Researcher: The target is eL31, a protein of the large ribosomal subunit of Dictyostelium discoideum. The site spans strands, helices and a loop near the C-terminus, and the binder is a nanobody.

Target: MSSSEAVTREYTINLHKRLYGTTFKDRAPKAVKQVKLFAQKIMGTKDVRIDNKLNKFLWSQGIKNVPHRVRVTLSRKRNEDENATEKLYTVASLVIVKSFKGLQTKKVADN

Starting nanobody: EVQLVESGGGLVQAGGSLRLSCAASGFDFDLYKMGWYRQAPGKQRVVVASIYPFGGTDYPDSVKGRFTISRDNAKNTVYLQMNSLKPEDTAVYYCAKLDDDTGRPDHWGQGTQVTVSS

Modeller: Every structure and every effect on binding here is computed, not measured. Numbering is sequential along each chain, with no antibody scheme, and swaps are always in the binder. The reference is the best design so far.

Researcher: Binder L31 lies against target R9 and the T105–K107 loop, with a backbone hydrogen bond to Y11. Binder P53 grazes target I42, and T102 has a backbone hydrogen bond to target K17. If we make L31I/P53V/T102Y, do we lose affinity?

Modeller: Yes, predicted affinity falls. No reliable pose emerges, so the contacts cannot say which swap is responsible.

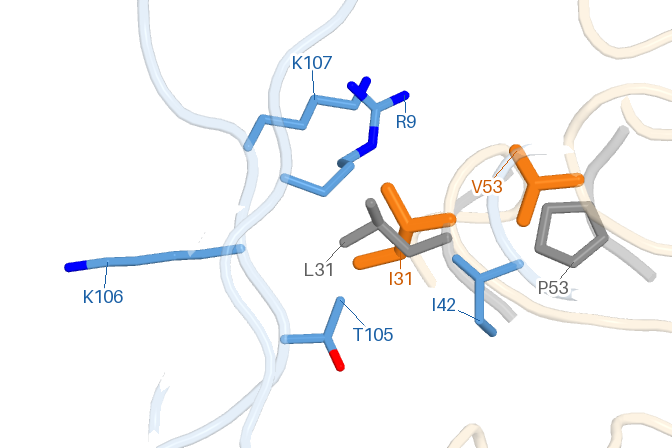
L31I/P53V beside target R9, I42 and T105–K107, with old side chains gray, new ones orange and target residues blue. Each close-up shows one of several predicted models, with close polar atoms joined by dashes; some don't hold up in repeat predictions, and the text doesn't count them.

Researcher: Binder D100 rests on target Y11 and hydrogen-bonds to T105, while P53 brushes target I42. What happens to binding in the P53V/D100V mutant?

Modeller: It likely drops sharply, with no dependable pose. Valine offers neither proline's backbone constraint nor aspartate's hydrogen bonding, and either loss could matter.

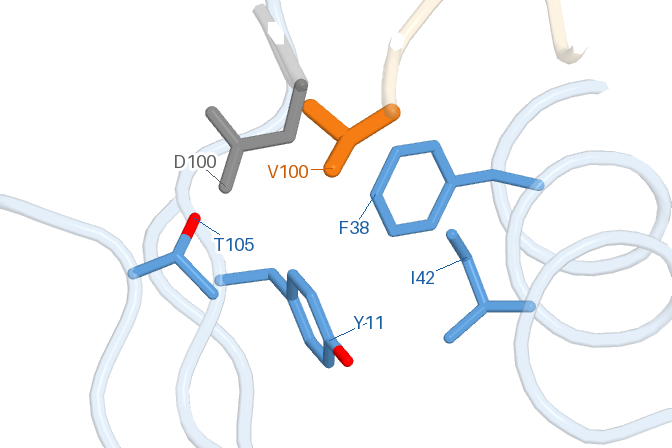
D100V with target Y11, F38, I42 and T105.

Researcher: Binder L31 touches target R9, Y11 and the loop, Y52 meets target K41, and D101 forms a salt bridge with target R69. Does L31I/Y52W/D101Y raise, lower or preserve binding?

Modeller: It raises predicted binding and becomes the reference. W52 covers target K41 and I42, and Y101 lies across target T12, I13, N14 and R69, though I31 loses target K106 and the Y11 bond. Broader aromatic contact may explain the gain, but no swap is isolated.

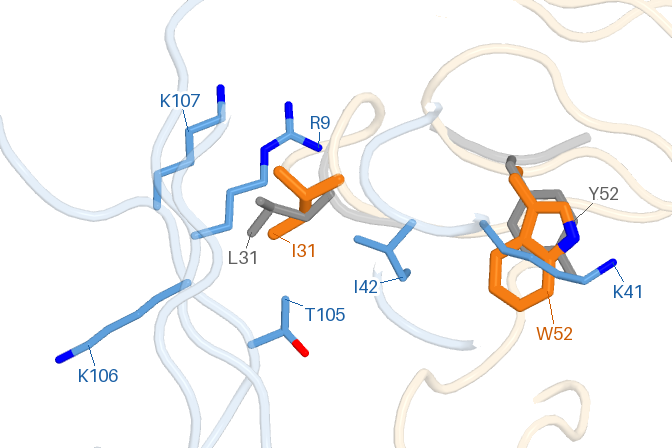
L31I/Y52W with target R9, K41, I42 and T105–K107.

Researcher: Besides those W52 and Y101 contacts, binder P53 now sits on target I42, and D100 on target Y11 and T105. How does W52Y/P53L/D100V/Y101D bind compared with the reference?

Modeller: Far more weakly in the prediction, with no settled pose. Shrinking both aromatics, replacing proline and removing the side-chain bond to target T105 could all contribute.

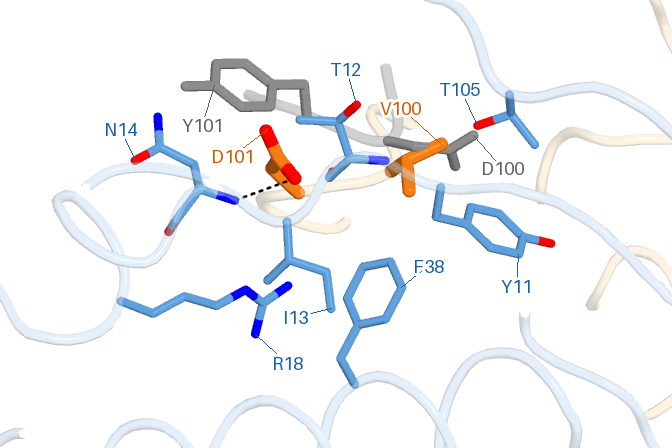
Y101D/D100V with target Y11–N14, R18, F38 and T105.

Researcher: Binder I31 touches target R9, T105 and K107, and D100 holds target Y11 and T105. I'm worried I31L/D100H might wreck binding. Should I be?

Modeller: Yes, binding is predicted to worsen greatly. The pose is too uncertain for contacts to explain why.

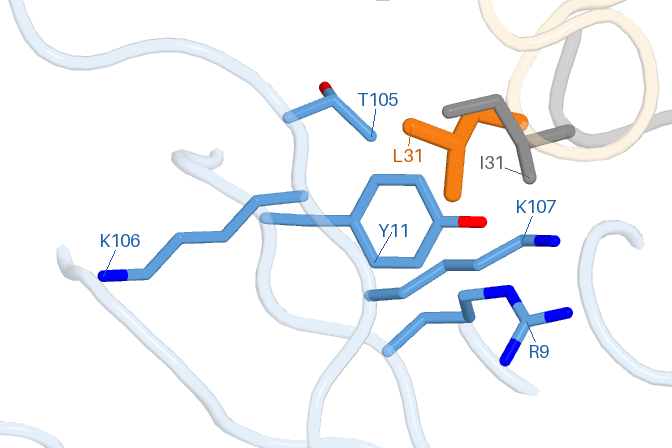
I31L with target R9, Y11 and T105–K107.

Researcher: Binder Y101, in CDR3, covers target T12–N14 and R69. Does Y101H alone cost affinity?

Modeller: Yes, predicted affinity falls steeply, and no trustworthy pose remains. Histidine's smaller ring probably cannot replace tyrosine's coverage of that strand.

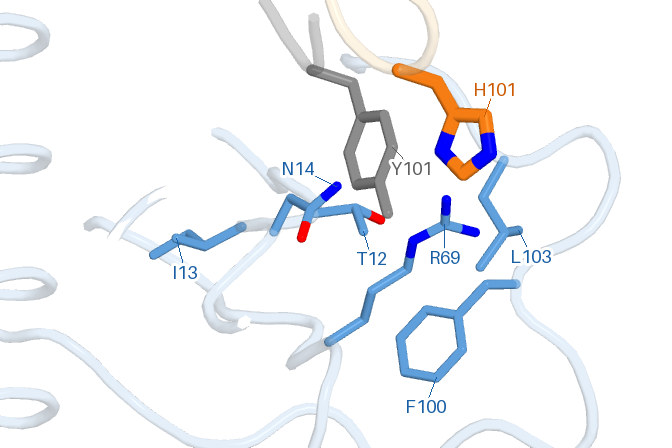
Y101H with target T12–N14, R69, F100 and L103.

Researcher: Binder W52 leans on target K41 and I42, and Y101 on that same strand. What happens to binding with W52Y/Y101D?

Modeller: It likely goes down a long way, without a clear pose. This mutant is the start plus L31I, which suggests that the earlier gain needs one or both aromatic swaps.

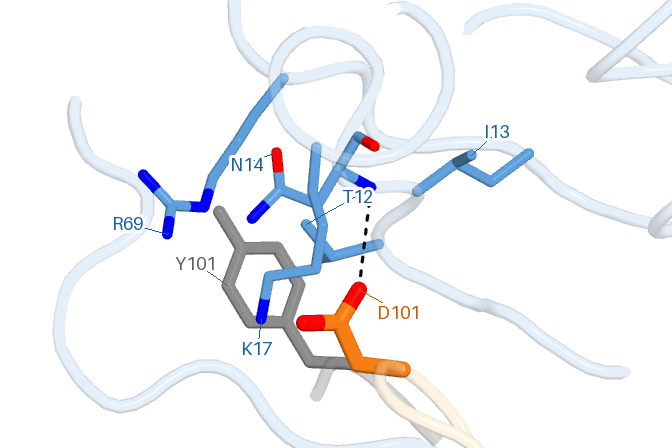
Y101D with target T12–N14, K17 and R69.

Researcher: Binder D30 forms salt bridges with target R9 and K107, and F54 nestles among target V7, R9, M43 and R76. Binder P53 meets target I42, and D100 target Y11 and T105. Does D30Q/P53T/F54D/D100S raise, lower or preserve binding?

Modeller: It lowers predicted binding greatly, and the placement is unreliable. Plausibly D30Q forfeits charge pairing while F54D puts a charge against nonpolar side chains, but the swaps cannot be separated.

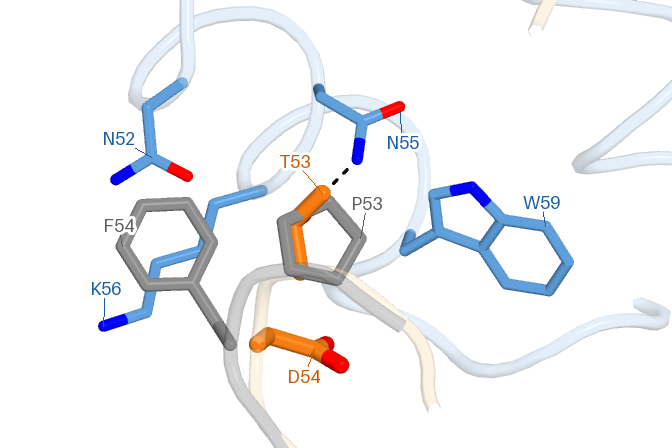
F54D/P53T, with the old binder laid onto the new pose, beside target N52, N55, K56 and W59.

Researcher: Binder K33 and G56 have no lasting target contact. D100 meets target Y11 and T105, and Y101 target T12–N14 and R69. How does K33I/G56I/D100H/Y101D compare with the reference?

Modeller: It is predicted to bind more tightly and becomes the reference. I33 reaches target I42, and I56 target K41. H100 keeps aspartate's contacts, and D101 regains the bridge to target R69. The isoleucines may add enough nonpolar contact along the helix to offset both the lost tyrosine and binder R104 approaching the like-charged target K17.

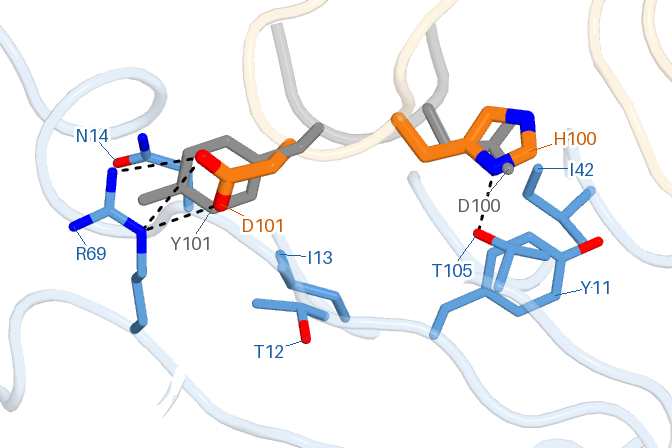
Y101D/D100H with target Y11–N14, I42, R69 and T105.

Researcher: Binder I56, in CDR2, lies against target K41. Should I worry about I56S?

Modeller: Yes, binding is predicted to worsen greatly. Serine only skims target K41, and a new bridge from binder D28 to target K107 does not compensate. Isoleucine probably supplies the bulk to cover lysine's hydrocarbon stem.

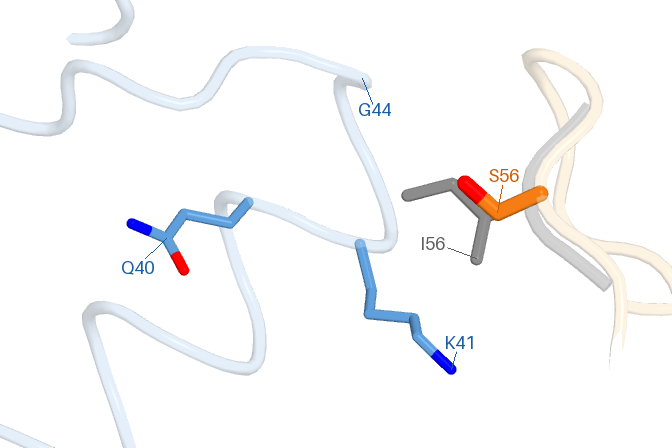
I56S with target Q40, K41 and G44.

Researcher: Binder I31 now touches target R9, Y11 and T105–K107, I33 touches target I42, and H100 target Y11 and T105. If we make I31L/I33E/H100D, do we lose affinity?

Modeller: Yes, modelled affinity falls. L31 keeps the same contacts, but E33 leaves target I42, and D100 retains Y11 and only the hydrogen bond to T105. Binder I56 also shifts from target K41 to G44. Glutamate probably suits the nonpolar patch poorly, though it may share the blame.

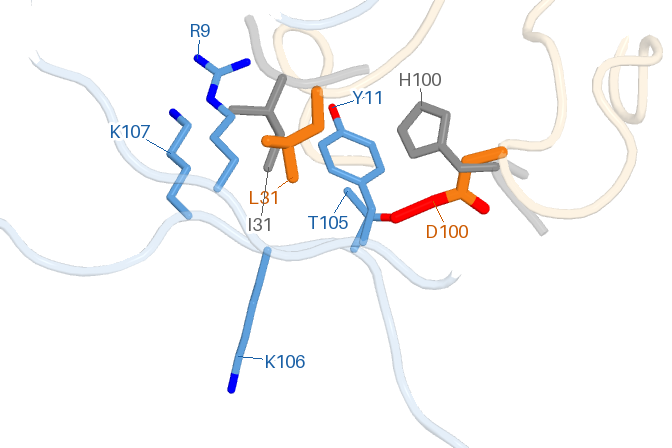
I31L/H100D with target R9, Y11 and T105–K107.

Researcher: Binder W52 still rests on target K41 and I42. What happens with W52Y alone?

Modeller: Binding likely goes up, and this becomes the reference. Tyrosine keeps both contacts, and binder D58 gains a salt bridge to target K41. With I33 and I56 now on the same helix, the smaller ring may fit better.

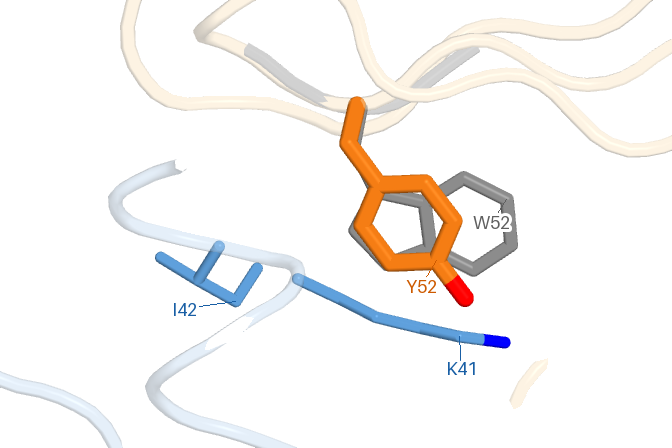
W52Y with target K41 and I42.

Researcher: Binder P53 sits on target I42, and T102 just brushes target K17. Does P53F/T102D raise, lower or preserve binding?

Modeller: It lowers computed binding sharply, leaving no credible pose. Every mutant replacing P53 fares worse, so proline may shape CDR2, but it never changes alone.

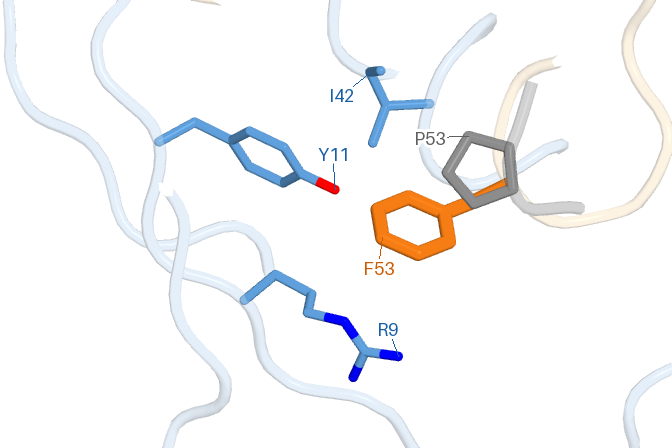
P53F with target R9, Y11 and I42.

Researcher: Binder H100 lies against target Y11 and T105, hydrogen-bonding to the latter. How does H100D bind compared with the reference?

Modeller: More weakly, by prediction. Aspartate keeps target Y11 and the hydrogen bond but no longer sits snugly against T105, and binder D58 loses its bridge. Histidine's ring seems to fill this space better here.

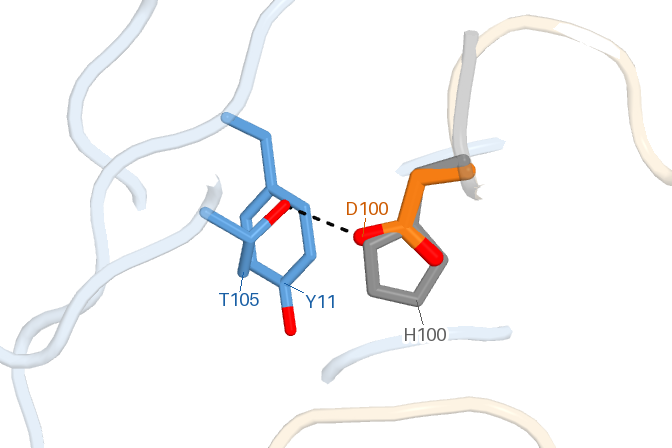
H100D with target Y11 and T105.

Researcher: Binder D101 pairs with target R69. I'm worried D101Q might wreck binding. Should I be?

Modeller: Yes, binding is predicted to worsen, though not to collapse. Glutamine touches target T12 and hydrogen-bonds to target R69 and the backbone of target F100 and L103, while its own backbone bonds to N14. Those neutral contacts apparently do not replace a negative charge on this basic surface.

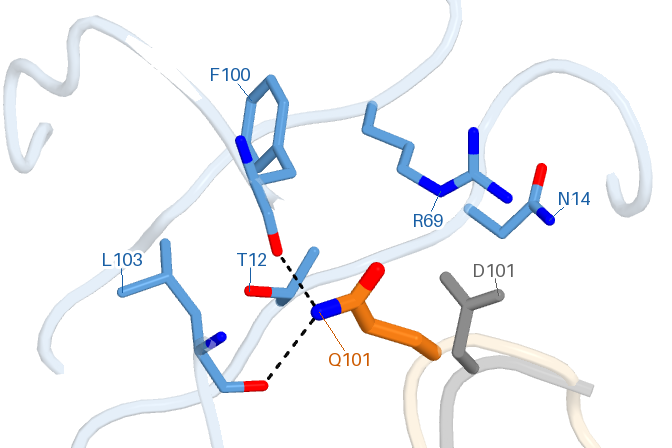
D101Q with target T12, N14, R69, F100 and L103.

Researcher: In CDR1, I31 touches target R9, Y11 and T105–K107, while M34 makes no consistent target contact. If we make I31L/M34F, do we lose affinity?

Modeller: No, we gain predicted affinity, and both swaps are kept. L31 makes the same contacts, and F34 stays off the target. Binder D30 adds contact with target K107, and I56 with target G44. H100 trades target T105 for a bond to the backbone of T12, and D101 loses target R69. Phenylalanine may reposition the loops from within, but neither swap is isolated.

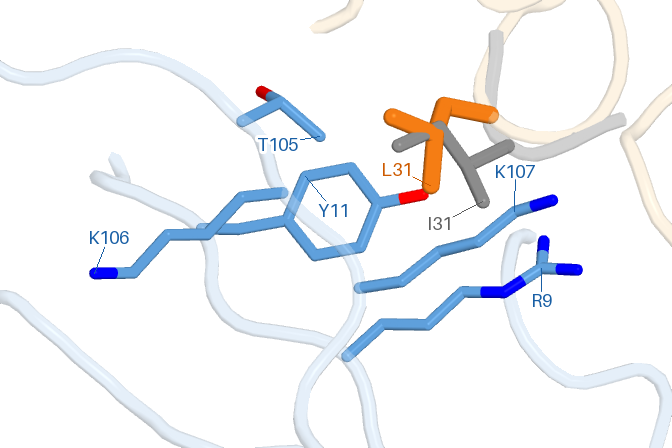
I31L with target R9, Y11 and T105–K107.

Researcher: Which design is best overall?

Modeller: That one, which is predicted to bind far better than the start. Its net swaps are K33I/M34F/G56I/D100H.

Final nanobody: EVQLVESGGGLVQAGGSLRLSCAASGFDFDLYIFGWYRQAPGKQRVVVASIYPFGITDYPDSVKGRFTISRDNAKNTVYLQMNSLKPEDTAVYYCAKLDHDTGRPDHWGQGTQVTVSS

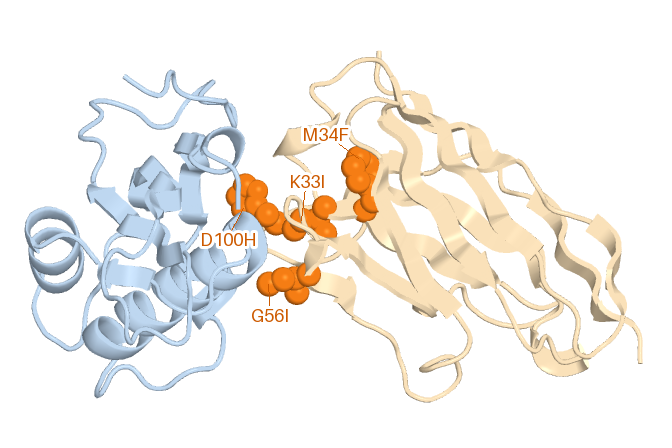
The whole final complex, target pale blue and binder pale orange, with side chains that differ from the start as orange spheres.

Researcher: What does this target want from a binder?

Modeller: The predictions favor nonpolar contact bordered by acidic residues. Binder I33, Y52, P53 and I56 cover the target helix around K41 and I42, while aromatic F54 meets target V7, R9, M43 and R76. Leucine or isoleucine at binder 31 lies against target R9 and the loop, and acidic D28 and D30 pair with target K107.

In CDR3, they favor histidine at 100, which ends up against target Y11 and F38, and aspartate at 101, which ends up paired with target R18. Context matters: W52 with Y101 serves well before the helix gains its isoleucine partners, and in that setting L31 with H100 fares badly, although the best design carries both.

The predictions argue against a small polar residue at binder 56, and against histidine or glutamine at 101. Less certainly, since these swaps come in combinations, they disfavor replacing P53, neutralizing D30, or putting an acid at 33 or 54.